Target, a bacterial KaiB domain-containing protein: MSKKPRDKTATYDRALAKADAQVYVLRLCISGMTPRSRAALVNLKKICETYLKGQYQLEVIDLYQQPGLAAKHQILATPTLLKTVPPPLRRLIGDLSDTTGSLRRLGVSVETKAT

Starting nanobody, numbered sequentially along the chain: EVQLVESGGGLVQAGDSLRLSCTASGRTSSIHSVAWFRQAPGKEREFVSVIRLSDRRTDYADSVRGRFSISADSAKNTVYLQMNSLKPEDTAVYYCAVSLIRLGGPSTDAIFFDHWGQGTQVTVSS

A model of the two together, with the target as the first chain:
């Protein structure tokens, strides 16, 4: 019996992940759509489309629907943004209203504009 | 950029059927979900139906469940809303919307939808 199915899918996924190493993998964890969670999503969408356009994958996880993920990712408050790619892992708690601070903590380089 | 064009609206009698179409163009590979919302005069916009494109899972507002059916034709970048057994209460402007956000299930909240069409009028007379 084949004890070791060929990892073609896993190998292909690793190749895709390496090709996507230039993209940000972001997860916004919420506990329902509270006002603060709505603000976080609005601010995050703005960050993504302004500074990461074409370079991000965004998922929203409602911990009421997927409670096991709170323990897995050590989520102590919501909303919390997780960035897993590129390393290192970052956790940004709150509504992300400080755009410059959020970009810095996410490791996003921003050219100073001449305005 | 994603652009959306709705079509198929019109005036019909109660009990009739109508099929709406939403055709997407531009950055369509980034679309994870497509939804229909509607807005009747003097009312807030409300969720109608959603389809998640990766696995074709769907959801419906209770008021249309069993009467409306959402489907997708990936080859045409088009999503359809089949509306059967129409009632005067279904009268509204119907909007197609798309989400670039991956969700654990079909989303019903408008905040998850990033791009919206201009709307198509559906009028159901008694």

All structures and binding effects here are computed, and however plausible, none has been measured.

## Design 1

I101Q+G104N+F112V alters the binder's CDR3. I101 packs against target K45, L58, E59 and V60, G104 grazes Q66, and F112 rests on M33, L41 and V60. With these mutations in place, the binder is predicted to fall far short of the starting sequence.

The pose shifts. N104 gains hydrogen bonds to target V60, D62 and Q66, but Q101 keeps only L58 and V112 only L41. The new bonds probably cannot repay the lost hydrophobic packing.

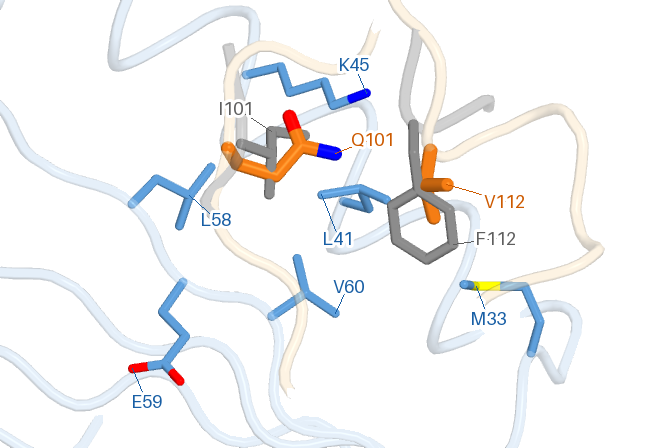
I101Q and F112V near target M33, L41, K45 and L58 to V60, with old side chains gray, new ones orange and target residues blue. Here and below, any dashes link polar atoms that lie close in one sampled model; the text goes by what most predictions agree on, which may be fewer bonds.

## Design 2

In I101M+I111P+F113Y, binder I101 spans the target's K45 and L58 to V60, I111 packs on helix residues R38 and L41 while its backbone hydrogen-bonds to K45, and F113 brushes K45. The prediction: a much worse binder.

No reliable pose emerges. Proline's constrained backbone may disturb the loop where it meets the helix, though the other mutations could contribute.

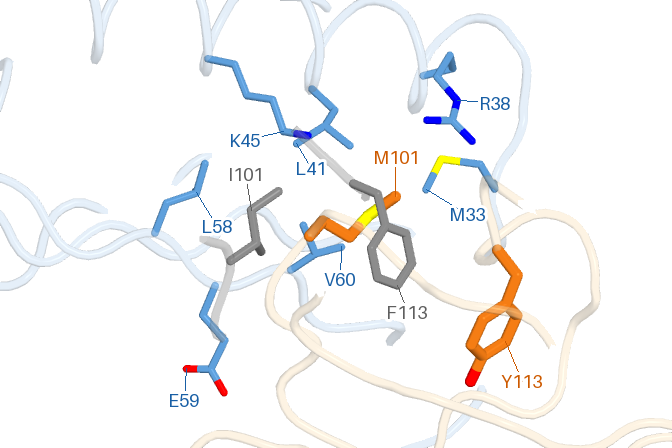
I101M and F113Y, with target M33, R38, L41, K45 and L58 to V60.

## Design 3

H32Q+F112Y changes binder H32, a CDR1 residue without lasting target contact, and F112, which covers target M33, L41 and V60. The pair merits a look because it improves predicted binding, and it becomes the parent sequence.

Y112 keeps the same partners, as suits a similar aromatic ring, and Q32 stays off the target. The contacts do not explain the gain.

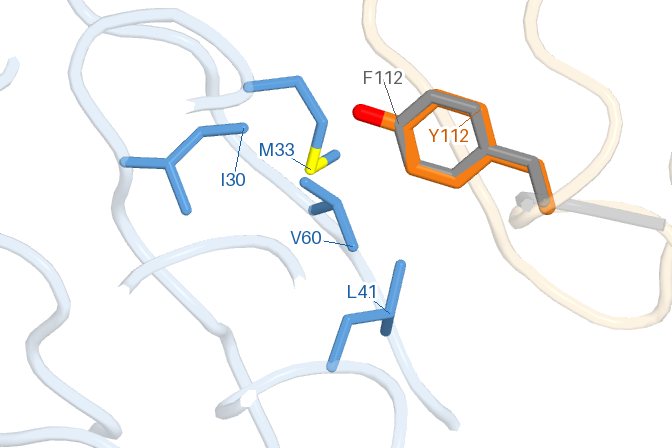
F112Y beside target I30, M33, L41 and V60.

## Design 4

I101N+R102L replaces binder I101, which lies on target K45 and L58 to V60, and R102, which packs on E59 and pairs backbone to backbone with strand residues L58 and V60. With both in place, the modelled binder badly underperforms the parent sequence.

Its placement is uncertain. Leucine could still make the backbone bonds, so polar asparagine on a hydrophobic patch is a plausible culprit.

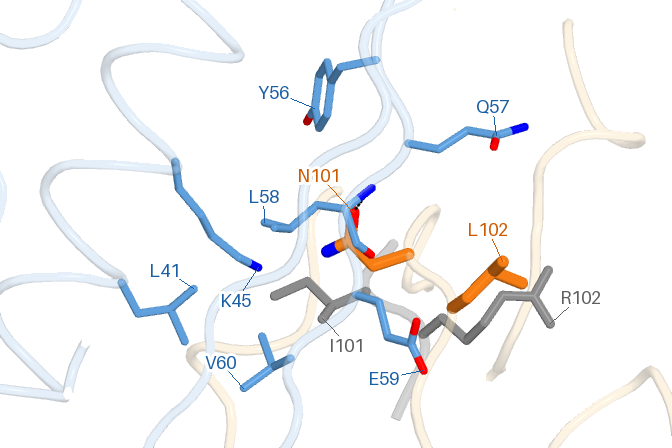
I101N and R102L, with target L41, K45 and Y56 to V60.

## Design 5

R102N+Y112W changes the binder's strand-pairing R102 and the ring lying on target M33, L41 and V60. The expected result: far weaker binding.

The model finds no convincing pose. Tryptophan may be too bulky here, or asparagine may favor the extended backbone less than arginine does.

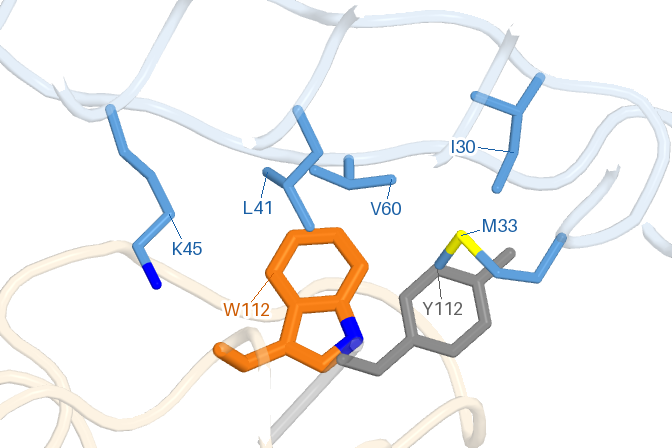
Y112W among target I30, M33, L41, K45 and V60.

## Design 6

I101R+Y112D puts charges at two binder positions that pack on target L58 and V60 (I101) and on M33, L41 and V60 (Y112). This combination sharply impairs predicted binding.

No pose is dependable. Burying charges against these nonpolar side chains would likely cost hydration with little in return.

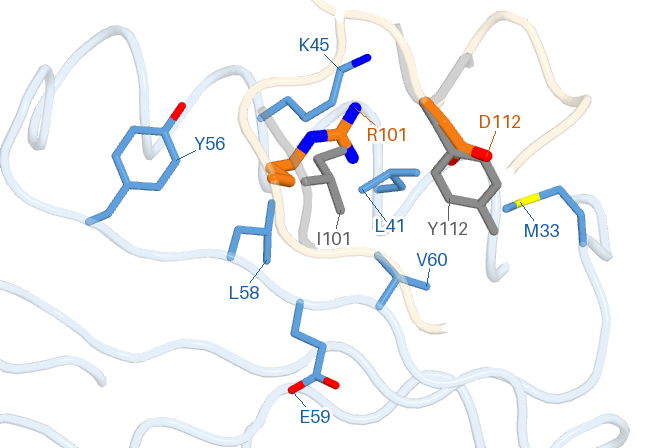
I101R and Y112D laid onto the parent's pose, with target M33, L41, K45, Y56 and L58 to V60.

## Design 7

R102E+I111L changes binder R102, alongside target E59, and I111, which in the parent touches M33, R38 and L41. With this pair, the binder is predicted to underperform the parent sequence.

E102 retains the backbone bonds, L111 adds target V42, and binder D109 reaches M33. Since the packing survives, repulsion between E102 and target E59 is a reasonable explanation.

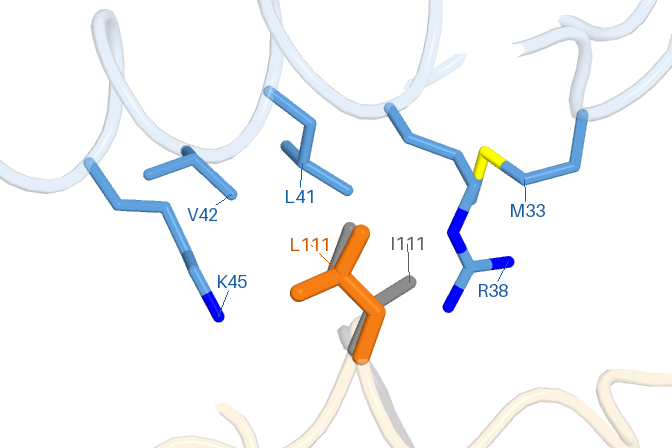
I111L against target M33, R38, L41, V42 and K45.

## Design 8

In L103I+F113P, binder L103 packs on target V60 and F113 only skims K45. The computed outcome: a much poorer binder.

It lacks a trustworthy pose. Proline may distort CDR3 next to Y112, or isoleucine's branching may fit poorly beside the paired strand.

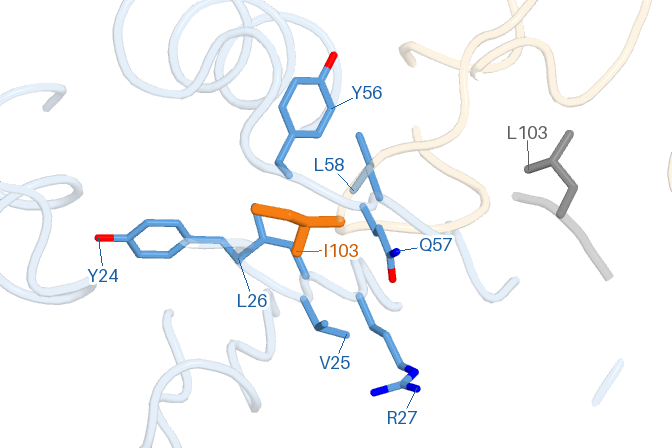
L103I laid onto the parent's pose, with target Y24 to R27 and Y56 to L58.

## Design 9

I101V+I111N replaces the binder isoleucines that cover target K45 and L58 to V60 (I101) and M33, R38 and L41 (I111). The pair is notable for greatly weakening predicted binding.

V101 touches only L58, and N111 keeps R38 and the backbone bond to K45 but loses M33 and L41. Binder R102 gains a salt bridge to target E59, which apparently cannot make up for the uncovered hydrophobic surface.

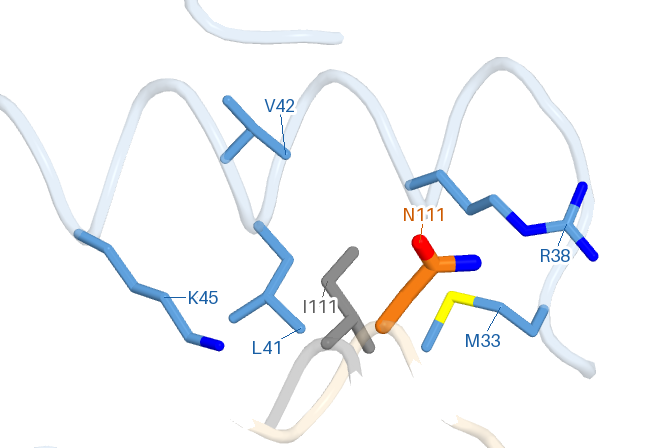
I111N near target M33, R38, L41, V42 and K45.

## Design 10

L100T+G104A+G105K involves peripheral binder residues: L100 grazes target E49, Y56 and L58, G104 grazes V60 and Q66, and G105 has no stable contact. With all three in place, the modelled binder roughly matches the parent sequence, which is kept.

T100 still brushes target Y56 and L58, A104 packs on Q66 and K105 just reaches Q65, while binder I101 loses K45. Small gains and losses may cancel.

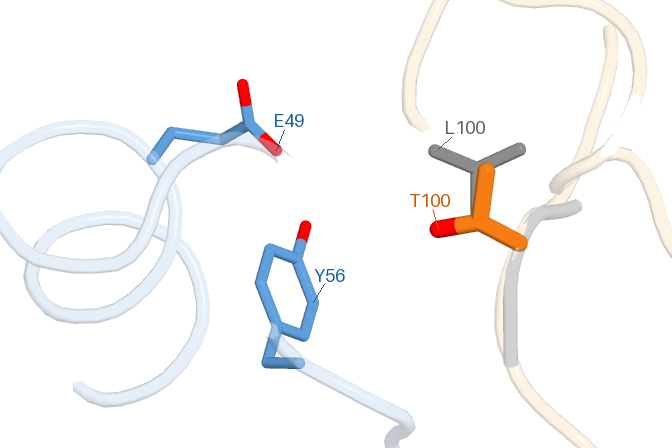
L100T beside target E49 and Y56.

## Design 11

R27S+L103F+Y112P changes binder R27, a CDR1 residue lightly touching target K53 and G54, along with L103 on V60 and Y112 on M33, L41 and V60. The prediction: far worse binding.

No clear pose is found. Proline removes the aromatic ring and restricts the backbone, a likely cause, although F103 could also crowd the strand.

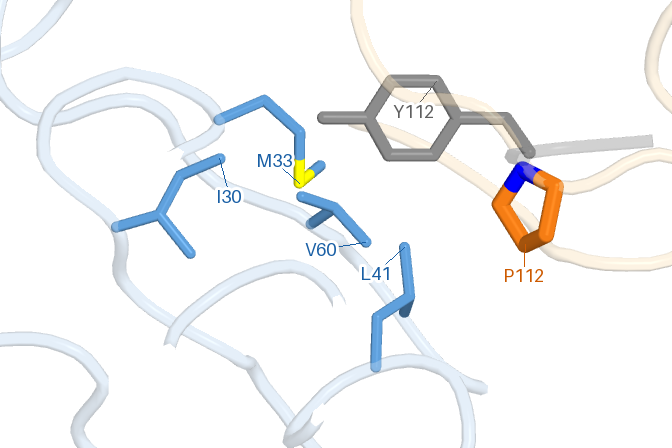
Y112P with target I30, M33, L41 and V60.

## Design 12

G104A+G105K+D114S replaces binder G104, faintly touching target V60 and Q66, the noncontacting G105, and D114, which forms a salt bridge with K45. The set deserves attention because it strengthens predicted binding, and it becomes the parent sequence.

A104 grazes target Q66, while K105 and S114 make no lasting contact, so the salt bridge appears dispensable. Replacing glycines may stiffen the loop, but both mutations also appear in design 10, and the contacts leave the gain unexplained.

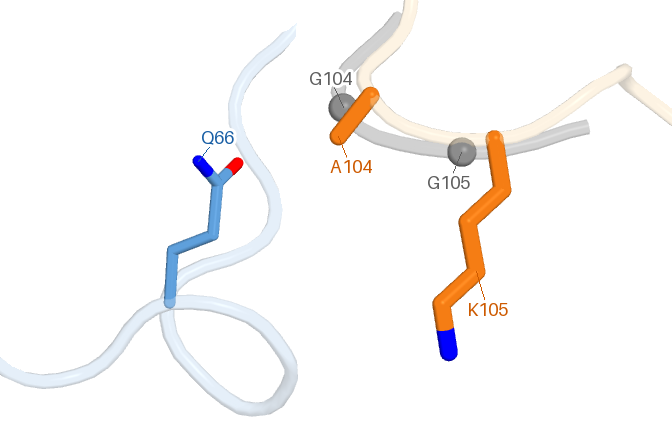
G104A and G105K near target Q66.

## Design 13

In I101L+R102S+Y112R, binder I101 packs on target K45, L58 and V60, R102 pairs with the strand and now also hydrogen-bonds to Q57, and Y112 covers M33, L41 and V60. So mutated, the binder is expected to trail the parent sequence by far.

The pose is unresolved. Charged R112 probably suits the hydrophobic patch poorly, and serine is too short to pack as R102 does.

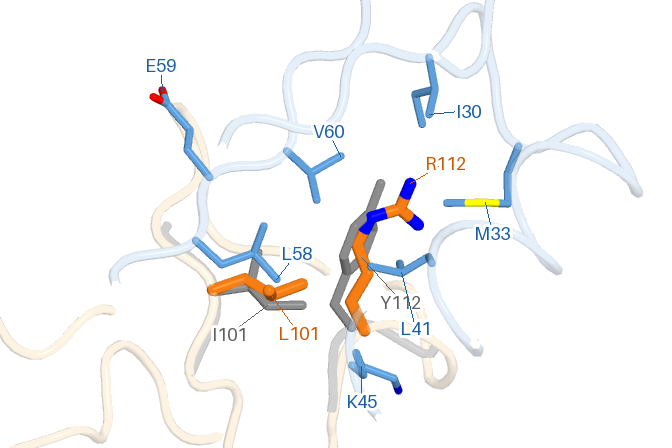
I101L and Y112R laid onto the parent's pose, with target I30, M33, L41, K45 and L58 to V60.

## Design 14

R57A+L100T changes binder R57, in CDR2 without persistent target contact, and L100, which skims target E49, Y56 and L58. The modelled result: a much worse binder.

T100 loses its slight touch on target E49 and binder A104 packs on Q66, too little to explain the drop. Design 10 tolerates L100T in another background, so R57 may support the binder's own structure.

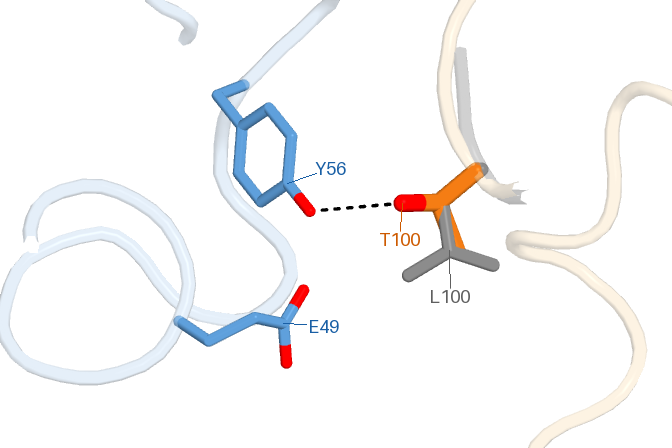
L100T next to target E49 and Y56.

## Design 15

R52K+Y112F changes binder R52, another noncontacting CDR2 residue, and returns phenylalanine to the position covering target M33, L41 and V60. The pair is worth noting because it improves predicted binding, and it is carried forward.

K52 stays off the target, and F112 packs on L41 and V60 without M33. The contacts offer no explanation, and neither mutation can be credited alone.

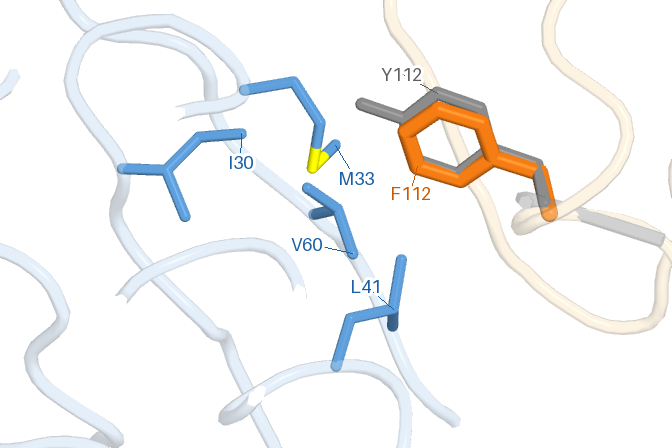
F112Y reversed by Y112F, beside target I30, M33, L41 and V60.

## What the target wants

Design 15 is the best overall, carrying H32Q+R52K+G104A+G105K+D114S relative to the start, and is predicted to bind far better.

Final sequence: EVQLVESGGGLVQAGDSLRLSCTASGRTSSIQSVAWFRQAPGKEREFVSVIKLSDRRTDYADSVRGRFSISADSAKNTVYLQMNSLKPEDTAVYYCAVSLIRLAKPSTDAIFFSHWGQGTQVTVSS

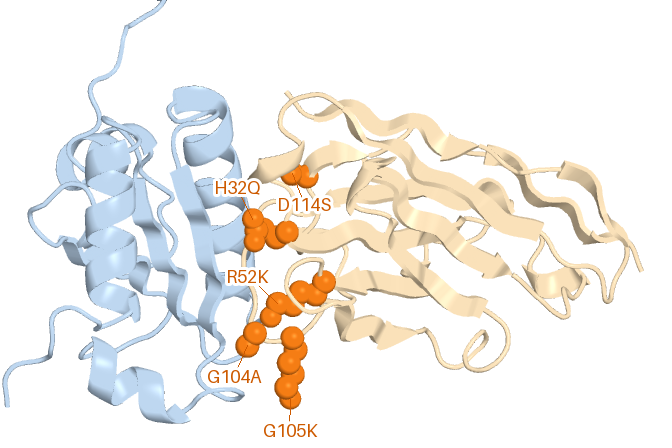
The final complex, with the target pale blue, the binder pale orange and side chains that differ from the start as orange spheres.

The predictions favor a CDR3 that covers the hydrophobic surface between the target's helix and strand. That means isoleucine at binder 101 against target K45, L58 and V60, leucine at 103 on V60, isoleucine at 111 on M33, R38, L41 and V42, and phenylalanine or tyrosine at 112 on L41 and V60. Binder R102 pairs its backbone with target L58 and V60, and its positive charge suits neighboring E59. At the edge, binder E1 and R27 form salt bridges with target K53 and E49, respectively.

Every mutation was tested in combination, so individual effects remain inferences. The predictions disfavor smaller, polar or charged replacements at binder 101 and 111, charge or a much different size at 112, acid at 102, and proline at 111 to 113. Positions 104, 105 and 114 appear more accommodating, but even a noncontacting residue such as binder R57 may matter.